A minibinder against a HicB-like antitoxin

The target was the HicB-like antitoxin domain-containing protein of a Gammaproteobacteria bacterium: MKYLAVVELGDNETAFGVSVPDVEGFFSAGDTFEDALTKASEGLQSHIELLLELGGELPKPSDIGTHTLTNFGENHIVSFIDIDMNFDKKERVNISLPRHILKYMDKEVESNPKYKDRSDFIAKTALEKRYA

The starting design was an 86-residue minibinder: MLRFFRFRISKIKDPLLREVFEDLDEIVETGDQEILESLFEKLREADYNGILSFVSSEDDVRVFILPDKGRIVIFEGDRVFIYDEN

Computed backbone of the complex, before any changes:
Amino acid sequence: MKYLAVVELGDNETAFGVSVPDVEGFFSAGDTFEDALTKASEGLQSHIELLLELGGELPKPSDIGTHTLTNFGENHIVSFIDIDMNFDKKERVNISLPRHILKYMDKEVESNPKYKDRSDFIAKTALEKRYA
Amino acid sequence: MLRFFRFRISKIKDPLLREVFEDLDEIVETGDQEILESLFEKLREADYNGILSFVSSEDDVRVFILPDKGRIVIFEGDRVFIYDEN
């Protein structure tokens, strides 16, 4: 899952600042561009994990075209932060699904590098449905 | 924390968030319960119900403010500090 990140450039007197327009309340800072973005990636991962643990909704990612860039400072760079949605502890469960659904899932896992296995397909598609 | 505040918080544009992180810096410095209560009061008055988080590269500090719980959790390296409104 990818979120738009806005990096406000720093200098000798001010830190680099990262905000994520689709995730209210998250902010990261660092002394360099790389530090700020690296910490933003780690921090946003934790922020979303905690938000979902507390029963909140997964923030919907949007494209850069859906945000008004005039809300950001003149010295900014747009980037993306990738969030791993398989962060929870895994539990073994037994499920029963129709054969044609299992075949469809197995075909998707084989042909689409987005999905590692059957379990990963189920987890990612269930999370995507949560937006709706 | 004064270092954390001086070099990194200046980039926060939202006035509410800036006030909250200024209060946070004071809470960490002094342990002042009245400032802690004031921080959560500001969030409630603004109807802010999400979580707030801040991450800094310099001191391996991660901060989470949980308005619904009245709680602040701070990770500093291997240490955890918890501030509760109640």

The site combined a target strand, F26 to G30, with a helix bearing K39, G43, H47, L50, L51 and L54, and the surrounding loops. The binder's first strand lay alongside the target strand, joined to it by backbone hydrogen bonds from binder S53, V55 and S57. All structures and binding outcomes here came from computation, and none was measured. Each trial altered the best design so far, called the template, and was compared with it.

Trial 1 made the replacement I51→H. Binder I51 sat in a loop just before the first strand and rested against target H47, L50 and L51. When it was applied, predicted binding weakened greatly. The variant had no reliable pose, so its contacts could not be read. A polar imidazole probably suited this leucine-rich surface poorly.

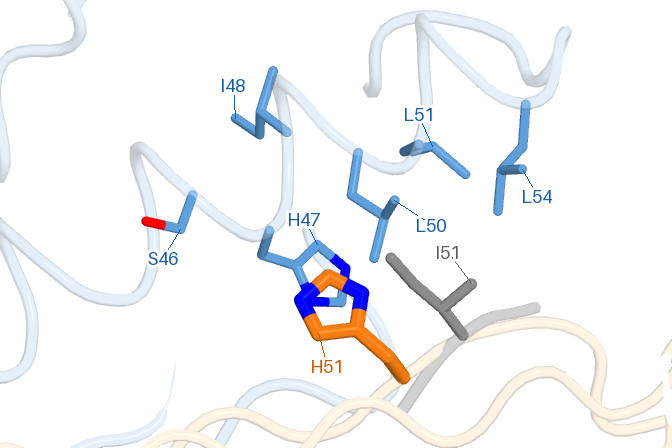
I51→H overlaid on the template's pose near target H47, L50 and L51, with the old side chain gray, the new one orange and target residues blue. In every panel, a dashed line is a polar contact in that particular model; the text counts only contacts that most of the models share.

Trial 2 combined S53→P and F64→L. Binder S53 paired with the backbone of target G25 and F27 and hydrogen-bonded to target H47, while F64, in the binder's second strand, lay against target L50. This variant would be expected to bind far more weakly than the template, and no dependable complex emerged. Proline lacks the backbone NH used in strand pairing, and leucine offers less surface than phenylalanine, so either might have contributed.

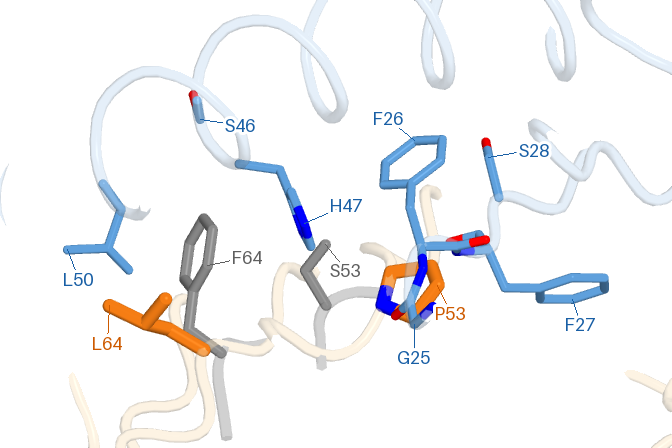
S53→P and F64→L overlaid on the template's pose, with target G25, F27, H47 and L50.

Trial 3 paired F7→V, at a loop residue that grazed target A15, with S53→D, at the serine bonded to the target strand and H47. Under these replacements, predicted affinity hardly moved, and the template stayed. Binder D53 kept the backbone pairing and the bond to target H47, and also pressed against that histidine and target F26. V7 made only glancing contacts. Unlike proline, aspartate could apparently do the serine's work.

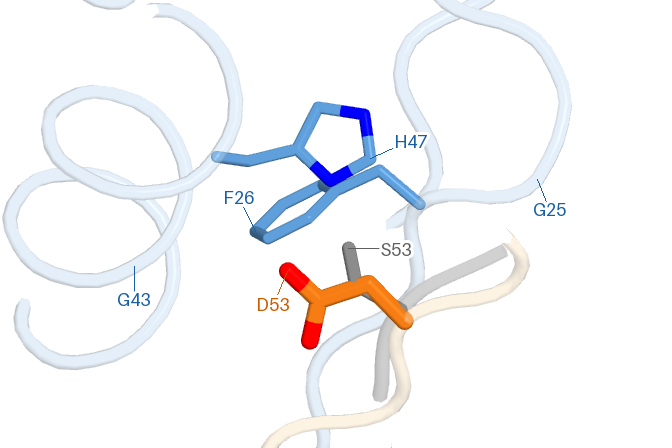
S53→D with target G25, F26, G43 and H47.

Trial 4 introduced Y48→N and V55→I. Binder Y48, in a loop, leaned on target E24 and hydrogen-bonded to its backbone. Strand residue V55 paired with target F27 and A29 and faced target K39 and G43. The replacements left the design a weaker binder in the prediction. The pose shifted, N48 had no lasting contact, and I55 still met the helix but lost its backbone pairing. Asparagine may have been too short, or isoleucine too bulky for the space beside the helix.

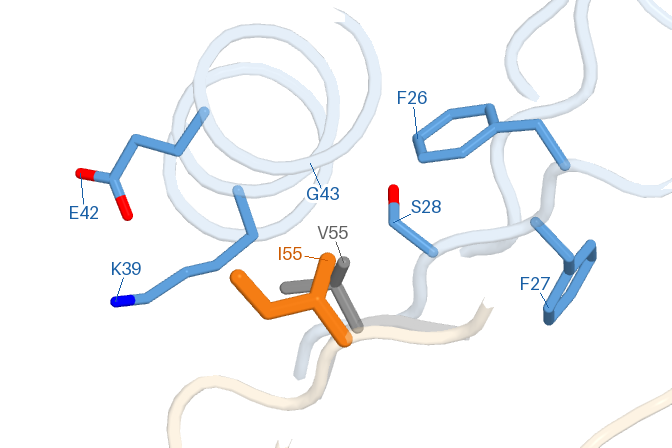
V55→I with target F26, F27, S28, K39 and G43.

Trial 5 tried R8→E and I51→S. Binder loop residue R8 had no consistent contact at this stage, whereas I51 covered target H47, L50 and L51. The bottom line was much poorer predicted binding, without a credible pose. A small polar serine would leave the target's leucines uncovered, though the charge reversal could also have mattered.

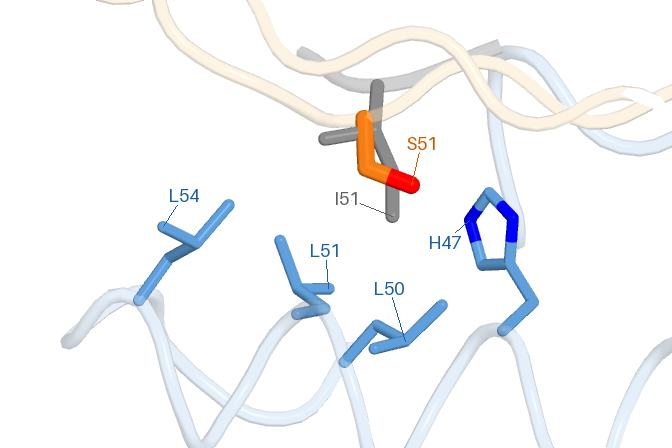
I51→S overlaid near target H47, L50, L51 and L54.

Trial 6 made I51→T alone, at the same isoleucine on the target helix. With it applied, predicted binding weakened sharply, and again the binder could not be placed with confidence. Threonine keeps isoleucine's branching but is smaller and carries a hydroxyl. Taken with histidine and serine, this suggested that the position needed a sizeable nonpolar side chain.

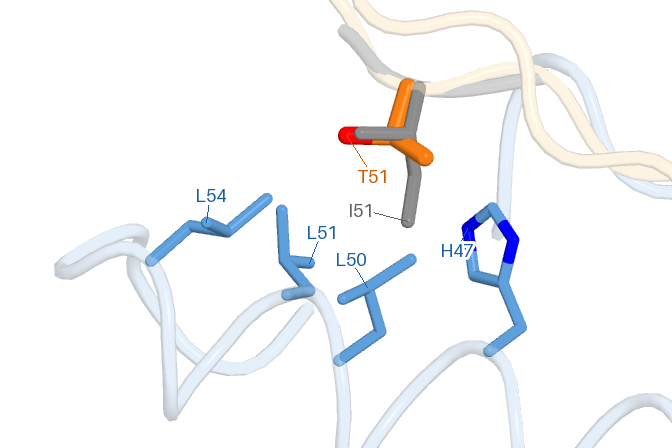
I51→T overlaid near target H47, L50, L51 and L54.

Trial 7 made F7→G, removing the loop phenylalanine that only brushed target A15. This variant would be expected to bind more tightly, and it became the template. Binder G7 still only brushed A15. Elsewhere, binder K11 gained a hydrogen bond to the backbone of A15, and L17 took over from L52 against target G25. Glycine may have let the loop settle differently, an option that the valine of trial 3 would not have offered, but contacts at position 7 did not explain the gain.

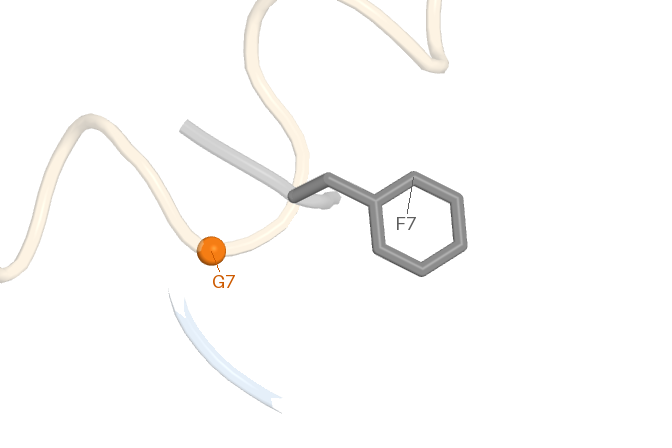
F7→G, with no target residue near enough to be drawn.

Trial 8 combined Y48→H and L52→M. Binder Y48 now lay on target E24 and bonded to the backbones of E24 and G25, which L52, at the start of the first strand, only skimmed. Under this pair, predicted affinity moved downward. M52 sat more firmly against target G25, but H48 lost the hydrogen bonds and scarcely reached E24. As in trial 4, tyrosine's reach may have been missed, although neither trial changed it alone.

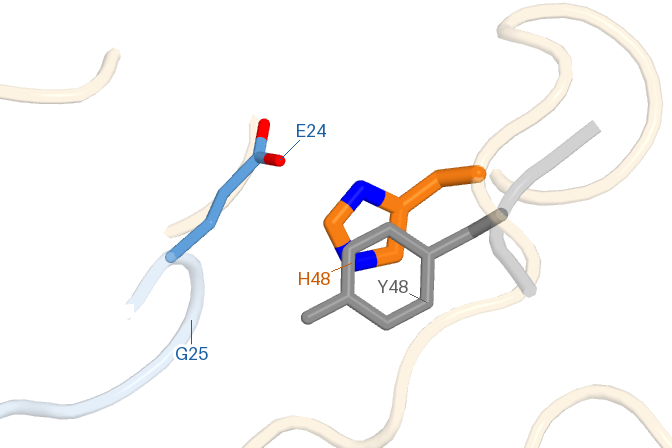
Y48→H with target E24 and G25.

Trial 9 introduced S56→I and K69→W. Binder strand residue S56 lightly touched target A29 and K39, and loop residue K69 lightly touched target L54. The replacements left a weaker predicted binder. W69 settled against target L54, while I56 only grazed A29. Meanwhile binder K11 lost a salt bridge to target E8, and Y48 lost its bond to target E24. The added hydrophobic contact apparently did not repay these losses.

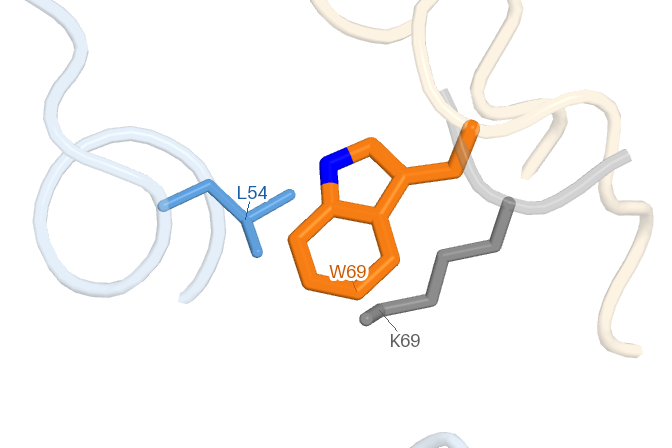
K69→W with target L54.

Trial 10 tried I12→F and S57→I in two binder loops. I12 rested on target F27, and S57 paired with the backbone of target A29 and touched target K39. The result was poorer predicted binding. F12 stayed on F27. I57 reached target A15, A29 and G30 and bonded to K39 through its backbone, but gave up the pairing with A29. Binder K13 also lost a salt bridge to target E8. Broader packing may have been a poor trade for these polar links.

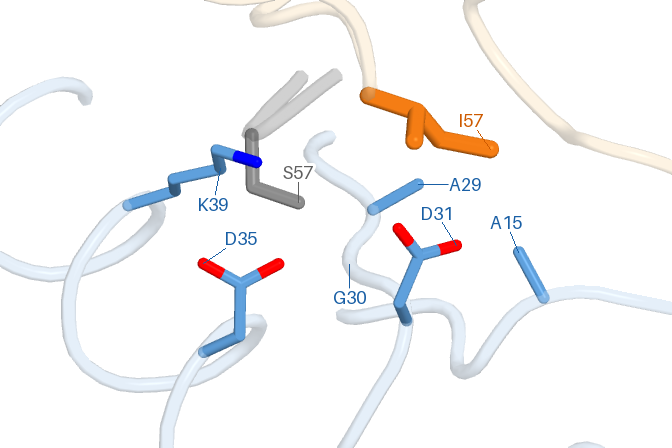
S57→I with target A15, A29, G30 and K39.

Trial 11 paired I9→F, at a binder loop residue with no regular target contact, with I51→L, on the patch formed by target H47, L50 and L51. When both were applied, predicted binding strengthened, and both entered the template. The new leucine kept all three contacts, consistent with a need for nonpolar bulk, while F9 remained unengaged. Binder helix residues L17 and F21 now met target F27, though K11 lost its hold there and its salt bridge to target E8. Better burial of F27 might have helped, but neither replacement could be credited separately.

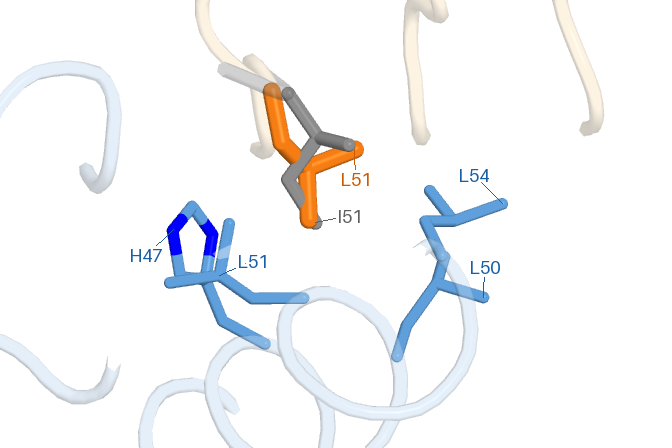
I51→L with target H47, L50, L51 and L54.

Trial 12 made E58→P and D59→W in the loop after the binder's first strand. E58 lay close to the like-charged target D31, and D59 had no stable contact. One would expect this variant to bind more tightly, and it was carried forward. P58 only grazed D31, the backbone of W59 hydrogen-bonded to target K39, and binder S56 gained a bond to the backbone of target A29. Relief of charge repulsion was a plausible cause, as was a better loop shape. The tryptophan ring itself showed no packing on the target.

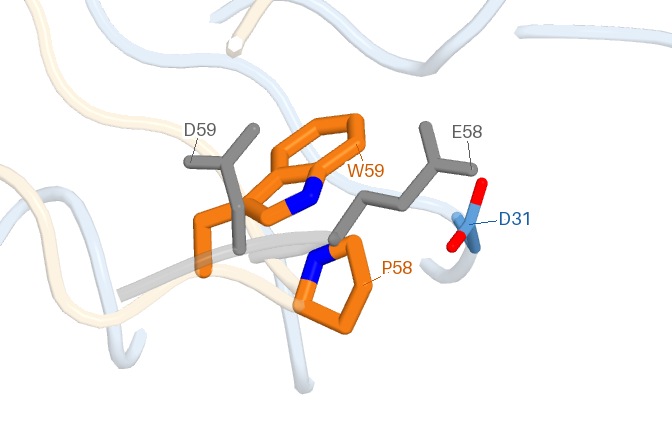
E58→P and D59→W with target D31.

Trial 13 combined R8→L and L52→H. By now binder R8 lay across target A15 and A29 and formed a salt bridge with target D31, while L52 rested on target G25. Under these replacements, predicted affinity fell steeply. L8 touched target F27, S28 and A29 but could not keep the salt bridge. H52 stayed on G25, and binder L17 and F21 came away from target F27. The lost charge pair and the disturbed cover over F27 were both possible causes.

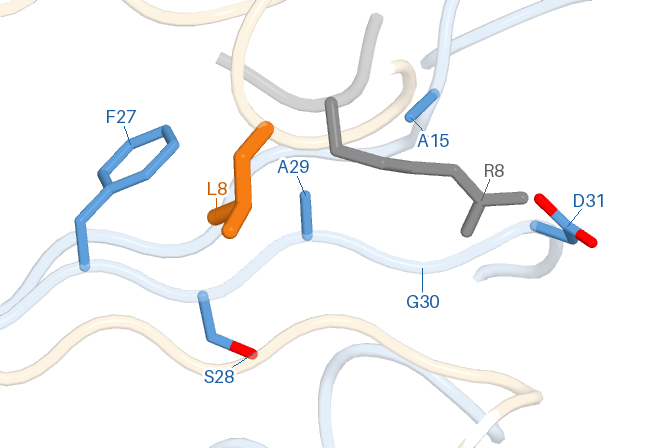
R8→L with target A15, F27, S28, A29 and D31.

Trial 14 introduced K11→S and I12→T. Binder K11 stretched along target E8 and G17 and hydrogen-bonded to T14 and the backbone of A15, while I12 lay on target F27. The pair left a much weaker predicted binder. S11 barely reached E8, T12 had no persistent contact, and binder F21 lost target F27, although F9 moved onto it. The shorter side chains probably could not hold this loop against the target.

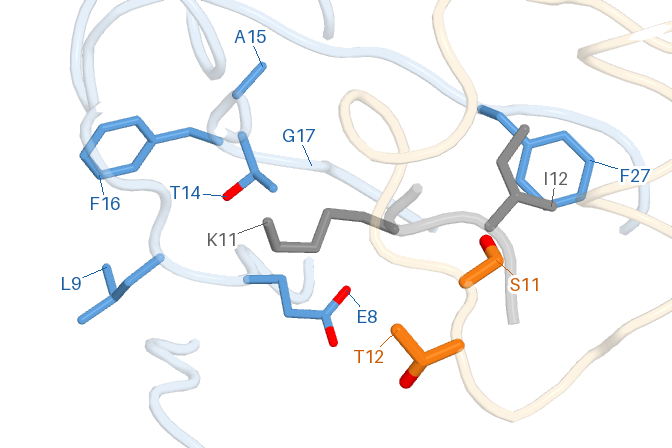
K11→S and I12→T with target E8, T14, A15, G17 and F27.

Trial 15 tried R8→I and K11→Y, replacing the binder arginine paired with target D31 and the lysine bonded to target T14 and A15. The bottom line was poorer predicted binding. I8 kept only target A29. Y11 spread over target E8, G17, V18 and F27 and bonded to the backbones of V18 and S28, but binder S56 and W59 lost their bonds to the target. As in trial 13, the missing salt bridge may have counted, and tyrosine's new contacts seemingly did not compensate.

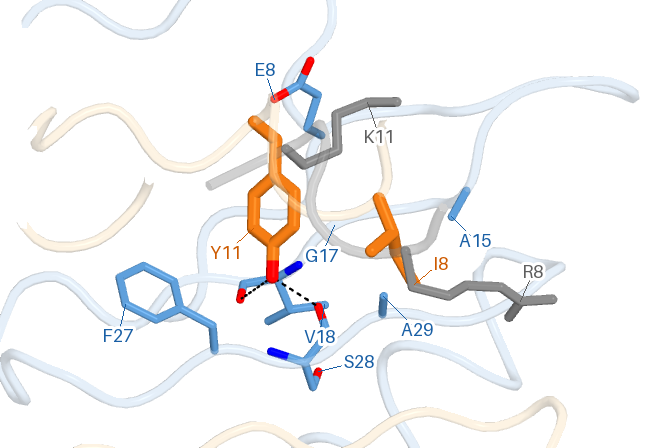
R8→I and K11→Y with target E8, G17, V18, F27 and A29.

Trial 16 made L52→N and L66→H. Binder L52 rested on target G25, and L66, in the second strand, on target L54. With both applied, predicted binding weakened greatly, and no trustworthy pose was found. Two nonpolar contacts had become polar at once, which might have disturbed the interface, the binder's own fold, or both.

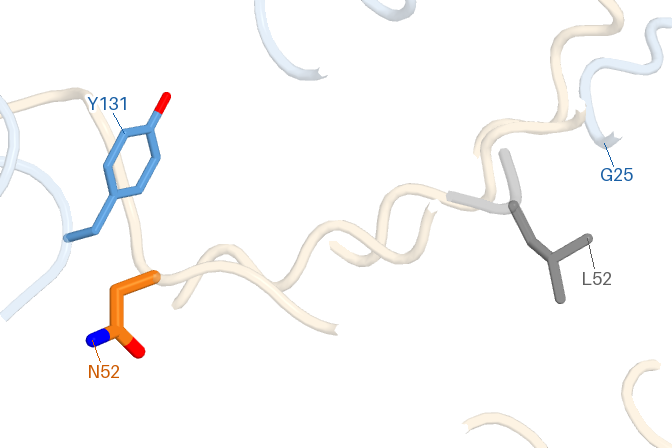
L52→N overlaid on the template's pose near target G25 and Y131.

The best design was the one from trial 12, carrying F7→G, I9→F, I51→L, E58→P and D59→W. It had a confidently modelled interface and was predicted to bind far better than the start: MLRFFRGRFSKIKDPLLREVFEDLDEIVETGDQEILESLFEKLREADYNGLLSFVSSPWDVRVFILPDKGRIVIFEGDRVFIYDEN

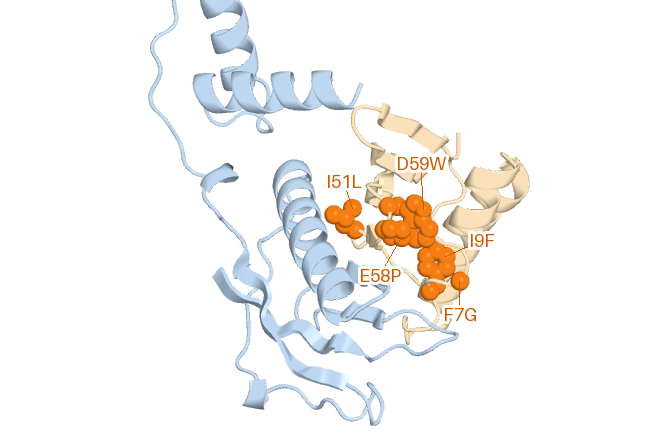
The final complex, with the target pale blue, the binder pale orange and side chains that differ from the start as orange spheres.

The predictions favored a binder that paired with the backbone of target G25, F27 and A29 through positions 53, 55 and 57. Serine or aspartate served at 53, and the best design kept valine at 55 and serine at 57. Binder position 51 gave the clearest lesson, calling for leucine or isoleucine against the target helix. Nonpolar F64 and L66 extended that patch, while I12, L17 and F21 covered target F27.

Around this core, the predictions favored long basic side chains at binder positions 8 and 11, reaching target D31 and the T14 loop, along with tyrosine at 48, leucine at 52, glycine at 7 and an uncharged pair at 58 and 59. They argued against polar residues on the leucine patch, proline in the paired strand, an acid beside target D31, and added bulk at the cost of hydrogen bonds or salt bridges. Only the preferences at 7 and 51 rested on single replacements, so the others remained more tentative.